Shaping a nanobody against a CheW-like protein

The target is a CheW-like domain-containing protein from unclassified Acidobacteriota, possibly just one domain of it: MKPLDSILLLKSGQSLFGIELRYIREISSDFSIFPLPAKLANISHLALLRGIPFAVVSSEYFLQIEHKVREKLVVLIGQMGIFVDEAVQSISPEQLSIQENGAESGNSFVKQVVQYRNRIIPILDIQAILNDQPDFEFISI

The starting binder is a nanobody of 113 residues: QVQLVESGGGLVQPGRSLRLSCAASGYTISTYDNAWYRQAPGKQRELVASILPGGILFYADSVKGRFTISRDNGKNTVYLQMNSLKPEDTAVYYCNVGQFDYWGQGTQVTVSS

Structure prediction before any mutation:
Amino acid sequence: MKPLDSILLLKSGQSLFGIELRYIREISSDFSIFPLPAKLANISHLALLRGIPFAVVSSEYFLQIEHKVREKLVVLIGQMGIFVDEAVQSISPEQLSIQENGAESGNSFVKQVVQYRNRIIPILDIQAILNDQPDFEFISI
Amino acid sequence: QVQLVESGGGLVQPGRSLRLSCAASGYTISTYDNAWYRQAPGKQRELVASILPGGILFYADSVKGRFTISRDNGKNTVYLQMNSLKPEDTAVYYCNVGQFDYWGQGTQVTVSS
Repeated sequence: MKPLDSILLLKSGQSLFGIELRYIREISSDFSIFPLPAKLANISHLALLRGIPFAVVSSEYFLQIEHKVREKLVVLIGQMGIFVDEAVQSISPEQLSIQENGAESGNSFVKQVVQYRNRIIPILDIQAILNDQPDFEFISI
Repeated sequence: QVQLVESGGGLVQPGRSLRLSCAASGYTISTYDNAWYRQAPGKQRELVASILPGGILFYADSVKGRFTISRDNGKNTVYLQMNSLKPEDTAVYYCNVGQFDYWGQGTQVTVSS
């Protein structure tokens, strides 16, 4: 298992989750949202940021959390993004009680489950999410 | 008002099983983080198992393969099935809702010959 990078702690509704900083390109509140031309389970929207389209991955599909508010776009590698309510803080691995891999979590898109203070935080497997995406042909409108 | 009531603890011999229940009221368990912690005398409270929204699971290394956390949304209850109990599992077990940082009163589990 690869060592855990520093993570960005993110909040969507009542749920917290983490993304390793190496996968994050930027965080923006300045974007336009478009529905997909076709219904997909793993992509919820298209977002335009400075004229560039990003596929917004569905937190309902990957984490089974409901999320209706679209306050911030966390821009990831691979022209992907994820909507969050808040980017709470970055956390170094030394501050975490690191637990076993995501296979035991019951969710193949979770790299690890860690404890931070009194909360259990799933860390997304960004590479697995990327590998689950179809080619971005539908985004090159 | 949130309430958590643990039950199912007791005195059992090593190798036996217990099932703990955490009856929740004041919130719907399926959309919140639910966890079991335990605290042995003289030790810090430790996480045992957690079930997050969407059924994301976590188990401490010391209980993997022996304990199973689950929930019944219809009964608004979280369970901890504890199999193959060992003396080192002796502790007060607490259920917890992470979003509220709320804890039940605890239920004692004693594993002893």

Numbering runs sequentially along each chain, without antibody-specific conventions. Structures and binding changes alike come from computational modelling, and none is measured.

The site combines strands and loops. At the start, the binder's CDR2 loop meets the target's hydrophobic V110, V113, I120 and P122, while CDR1 and CDR3 reach target Q14, N118 and R119. The framework also takes part. Each design is compared with the baseline, the best design up to that point.

What does T31S/G98V do in CDR1 and CDR3? The pair is predicted to be advantageous and becomes the baseline. Binder G98 only grazes target N118 and R119, whereas valine rests against R119. Serine at 31 gives up threonine's faint contact with target Q14. Valine may help by covering the nonpolar stem of the arginine, but the two substitutions are not tested separately.

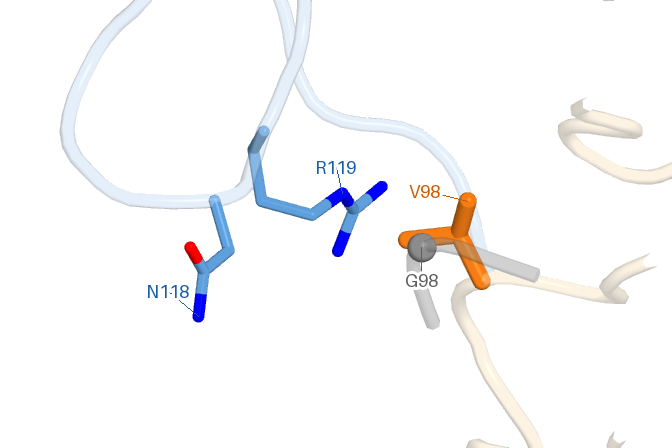
G98V beside target N118 and R119, with the old side chain gray, the new one orange and target residues blue. Dashes in these pictures mark polar contacts in a single prediction; the text goes by what most predictions agree on, which may be fewer bonds.

How does L57M fare in CDR2? The calculation favors it, and it is carried forward. Leucine lies against target S105, while methionine merely brushes E104, and the neighboring binder I56 picks up the S105 contact. Since methionine itself touches so little, the benefit may come from how the loop settles.

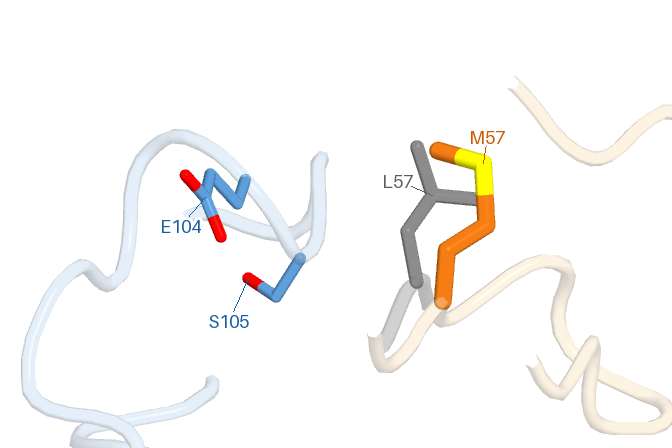
L57M with target E104 and S105.

What about D33H/V98I, in CDR1 and CDR3? This design is predicted to be severely damaging, and the model cannot place it reliably on the target. In the baseline, binder D33 forms a salt bridge with target R119, and V98 now sits only lightly against N118 and R119. Losing the negative charge is a plausible cause, although the larger isoleucine could also crowd this spot.

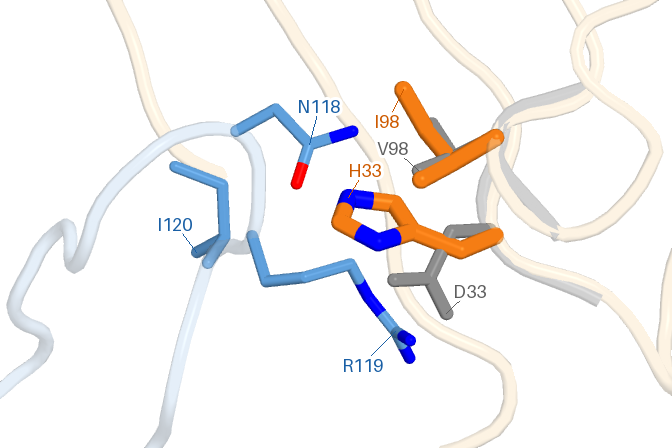
D33H/V98I laid onto the earlier design's pose, with target N118, R119 and I120.

What happens with P53G in CDR2? The variant is predicted to bind much more weakly. Proline skims target S15, Q64 and I65, and glycine keeps no lasting contact. Binder I56 loses target S105, though binder K64 gains a salt bridge to E104. Proline restricts the backbone while glycine frees it, so the penalty may reflect a less well-shaped loop.

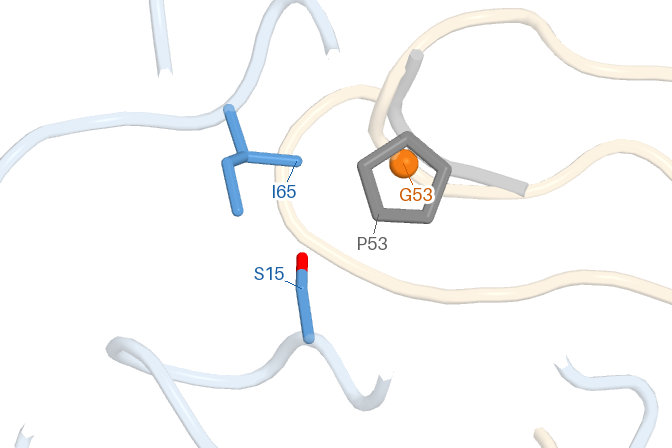
P53G with target S15 and I65.

How does the model judge Y59W, also in CDR2? It is disfavored. Tyrosine has only a glancing contact with target Q99, while the tryptophan residue lies against G102 and E104 and makes a backbone hydrogen bond to N101. The contacts do not explain the loss, a reminder that touching more of the target need not improve a design.

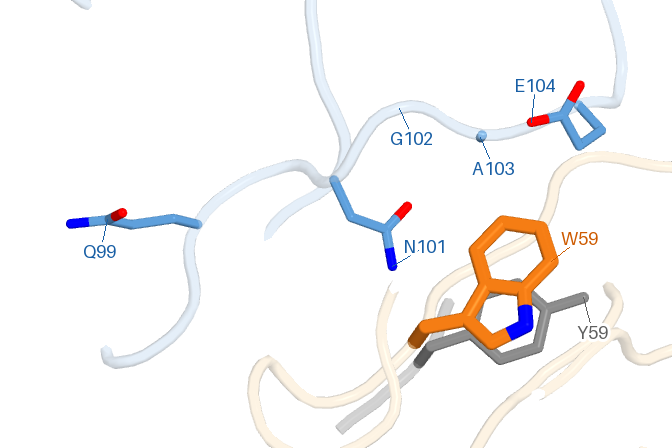
Y59W with target Q99 and the stretch from N101 to E104.

What follows from G54D/F58K in CDR2? The calculation strongly disfavors it and finds no dependable bound arrangement. In the baseline, binder G54 lies just within reach of target L63, Q64 and I65, and F58 leans on target Q99 and I120. Both substitutions bring charge close to hydrophobic side chains, where shedding water is costly, so either could be responsible.

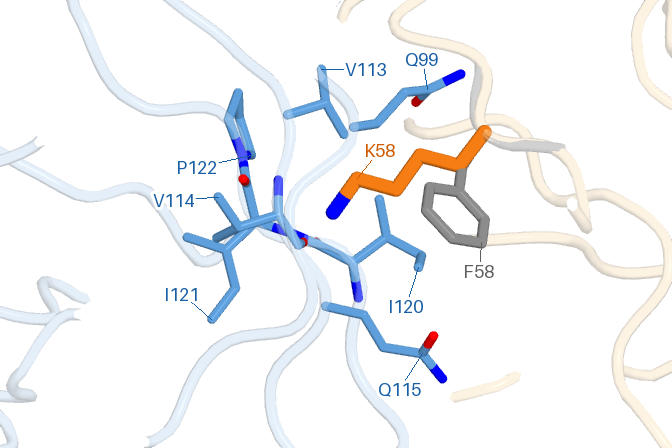
F58K laid onto the earlier design's pose, with nearby target residues including Q99, V113 and I120.

What is the effect of Y32R/G55A, in CDR1 and CDR2? Much weaker binding is predicted. Arginine barely reaches target Q14, which tyrosine lies against. Alanine trades glycine's slight contact with target S105 for a main-chain hydrogen bond with G106. Binder I56 moves from target S105 to V110, and binder Q99 loses its contact with R119. The loosening around Q14 and R119 may outweigh the new bond.

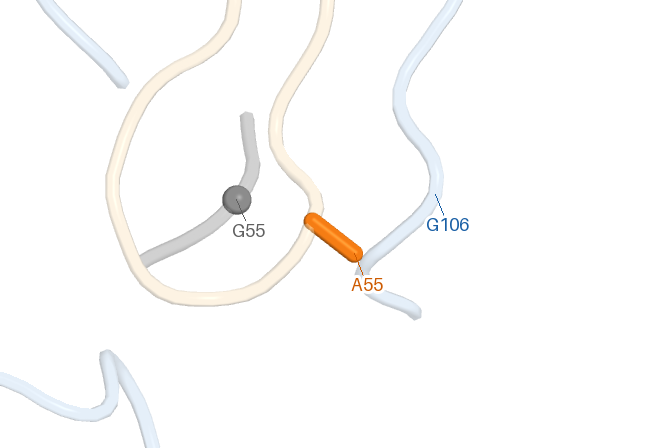
G55A with target G106.

And Y32Q/I56H, in the same loops? This pair is predicted to be highly damaging, leaving the docking uncertain. It removes the binder's tyrosine ring from target Q14 and its isoleucine from S105, V113 and P122. A polar histidine probably suits that largely nonpolar patch less well, but its share of the loss cannot be separated from glutamine's.

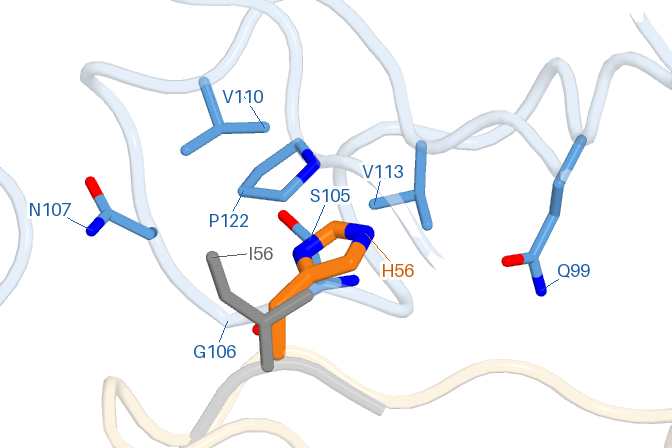
I56H laid onto the earlier design's pose, with target residues including S105, V110, V113 and P122.

What does G55D do on its own in CDR2? It is predicted to be tolerated, scoring about the same, and the baseline is unchanged. Aspartate, like glycine, only grazes target S105. The position probably faces mostly solvent, where a charge can stay hydrated without helping or hindering.

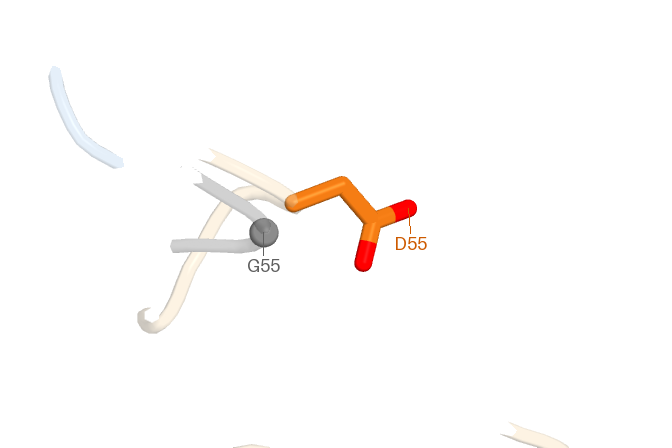
G55D, with no target residue close enough to be drawn.

How does P53H/Q99T fare, in CDR2 and CDR3? It is heavily disfavored by the calculation, which yields no convincing complex. Binder P53 sits lightly by target S15, Q64 and I65, while binder Q99 hydrogen-bonds to the backbone of target Q14 and rests on R119. Threonine may be too short to do the same, and histidine again removes the proline's restraint on the loop.

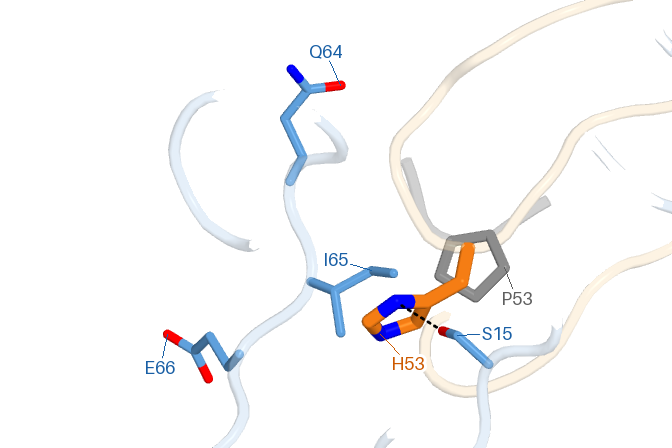
P53H with target S15, Q64, I65 and E66.

What comes of F58G/N96S, in CDR2 and CDR3? The design is predicted to bind more tightly and becomes the baseline. Glycine keeps only a trace of phenylalanine's contact with target Q99 and I120, and neither residue at binder 96 engages the target steadily. The nanobody repositions: its framework Y37 and R45 gain hydrogen bonds with target N118, while its Y32 leaves Q14 and its I56 leaves S105 and P122. Removing the ring may let the framework draw closer, though this pair alone cannot assign the credit.

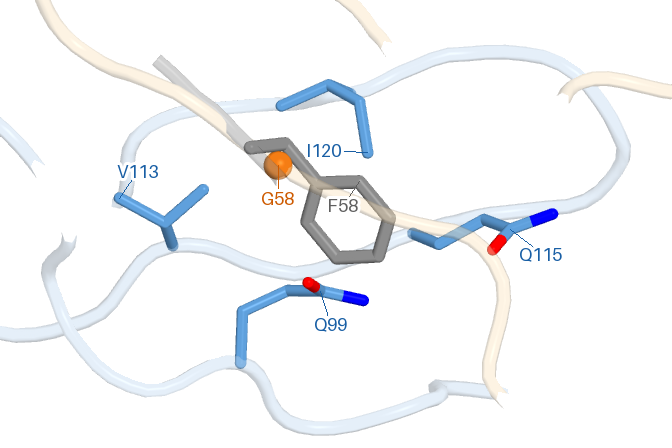
F58G with target Q99, V113, Q115 and I120.

What about G54N/G58Y in CDR2? The calculation disfavors it by a wide margin. Both glycines touch the target only lightly. Asparagine hydrogen-bonds to the backbone of target L63 and meets Q64, and tyrosine lies on target Q99 and I120, bonding to the former. The binder shifts, regaining contacts with target Q14 and P122 but losing the bonds from Y37 and R45 to target N118. The local gains apparently do not repay that change in seating.

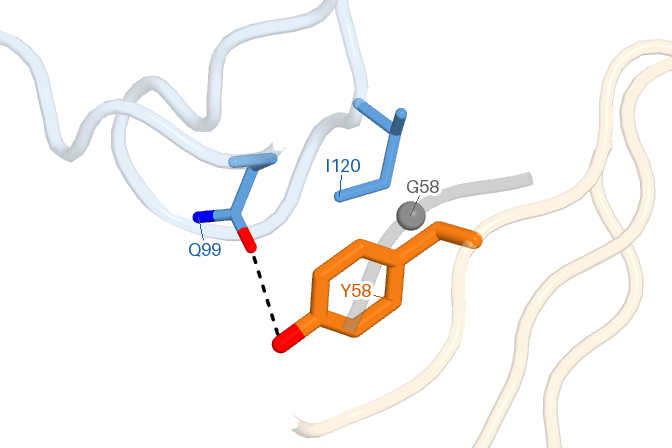
G58Y with target Q99 and I120.

How is G54E/Y59D received in CDR2? It is predicted to be very damaging. Where glycine skims target Q64, glutamate presses against L63, Q64 and V110, placing a charge among nonpolar groups. Aspartate at 59 keeps tyrosine's backbone bond to target Q99. Binder I56 and M57 gain contacts, but binder P53 loses target I65 and binder K64 loses its bond to I98. Crowding or charge at 54 may be to blame, as may the missing ring at 59.

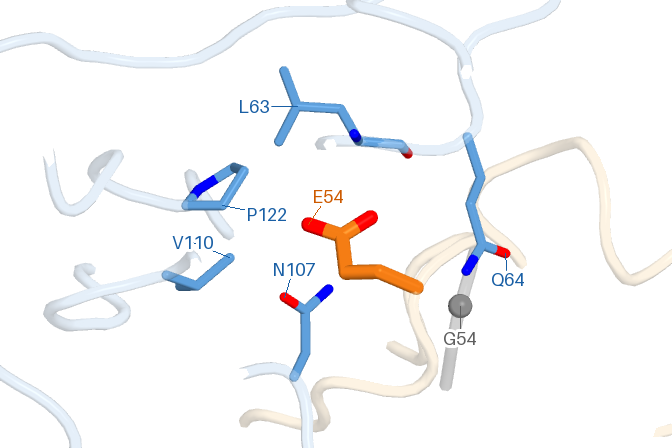
G54E with target L63, Q64, N107, V110 and P122.

What does Y32F/G58F do, in CDR1 and CDR2? Weaker binding is predicted. Phenylalanine at 32 reaches target Q14, where the baseline tyrosine has no stable contact, and the restored F58 covers target Q99 and I120. The binder moves and recovers earlier contacts with target S105 and P122, while Y37 and R45 let go of target N118. Once more, a ring at 58 accompanies the loss of those framework bonds.

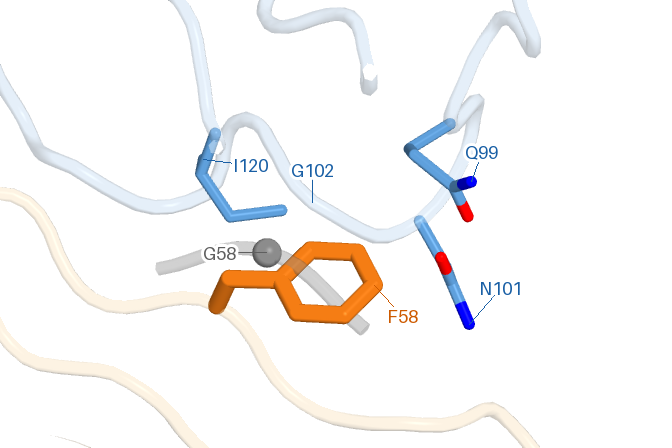
G58F with target Q99, N101, G102 and I120.

What happens with L52M/I56R in CDR2? This pair is strongly disfavored, and no trustworthy binding mode emerges. Binder L52 sits against target I120 and P122, and I56 against V113. Arginine brings a long, charged side chain to this hydrophobic patch, which seems the likelier problem, although methionine may also fit less well than branched leucine.

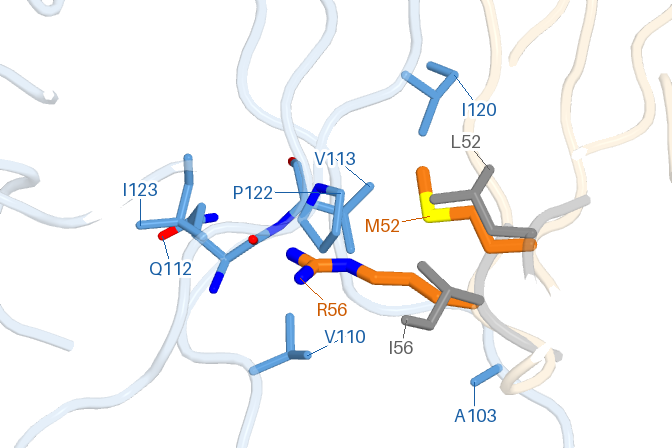
L52M/I56R laid onto the earlier design's pose, with target residues including V113, I120 and P122.

How does G58S/Q99E fare, in CDR2 and CDR3? It is predicted to do great damage, with the binder's placement left unresolved. In the baseline, binder Q99 rests on target Q14 and hydrogen-bonds to S15. Glutamate has a similar shape but carries a charge and cannot donate a side-chain hydrogen bond. Serine adds a polar group near target I120, which glycine hardly touches. Either change could matter.

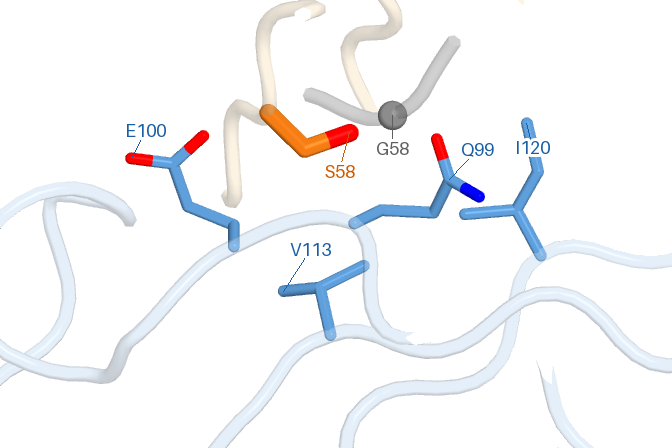
G58S laid onto the earlier design's pose, with target Q99, E100, V113 and I120.

What does G58A do by itself in CDR2? It is predicted to bind more weakly. The added methyl group firms up glycine's faint contact with target I120, and the binder shifts, regaining contacts with Q14 and P122. However, binder Y37 no longer lies against target N118, R45 loses its bond there, and L47 loses target Q115. This single substitution supports the idea that even a small side chain at 58 disturbs the framework's seating.

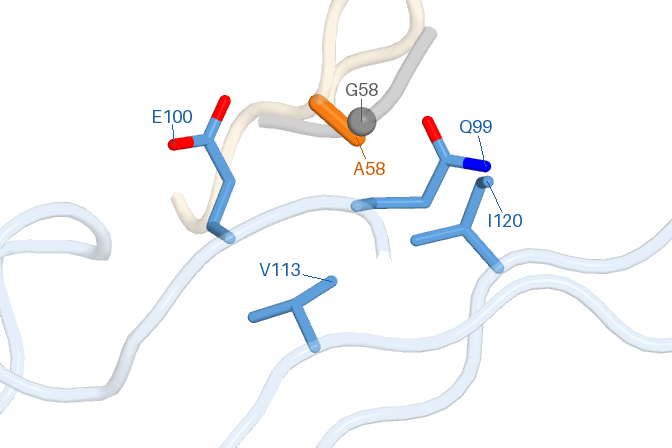
G58A with target Q99, E100, V113 and I120.

And G54N/G58A together in CDR2? The calculation disfavors this design sharply. Unlike the glycines, asparagine bonds to the backbone of target L63 and lies against Q64, while alanine meets target Q99 and I120. The binder shifts toward target Q14 and P122, and its R45 and L47 lose their hold on target N118. Since G58A alone costs less, asparagine at 54 appears to add a penalty despite its hydrogen bond.

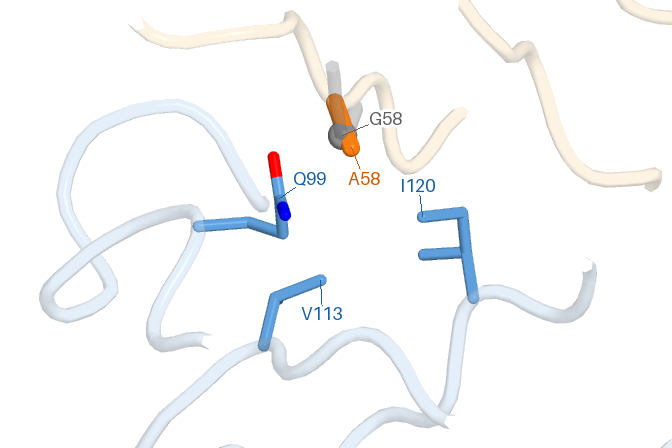
G58A in the G54N/G58A design, with target Q99, V113 and I120.

The best design overall carries T31S/L57M/F58G/N96S/G98V. It is predicted to bind much more tightly than the start, with moderate confidence in the modelled interface: QVQLVESGGGLVQPGRSLRLSCAASGYTISSYDNAWYRQAPGKQRELVASILPGGIMGYADSVKGRFTISRDNGKNTVYLQMNSLKPEDTAVYYCSVVQFDYWGQGTQVTVSS

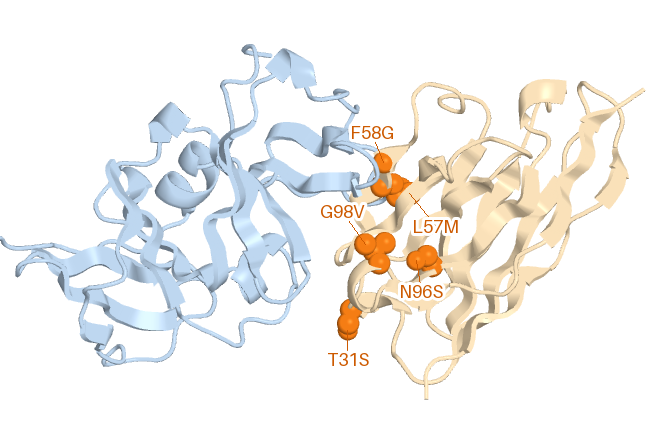
The final complex, with the target pale blue, the binder pale orange and the side chains that differ from the start as orange spheres.

What does this target want from a binder? The predictions favor nonpolar side chains at binder 52 and 56, covering target I120, P122 and V113, and proline at 53 beside target Q64 and I65. They favor glycine at 58, with the framework's Y37, R45 and L47 gathered around target N118. The preferred design also pairs an acidic D33 and a compact V98 with target R119, and keeps a neutral Q99 against target Q14 and S15, although these positions change only in combinations. Methionine is preferred to leucine at binder 57, tyrosine to tryptophan at 59, and position 55 accepts aspartate.

The calculations argue against side chains at binder 54 or 58, and against charged or polar groups on the hydrophobic patch. Above all, they disfavor extra CDR contacts that come at the expense of the framework's hold on target N118.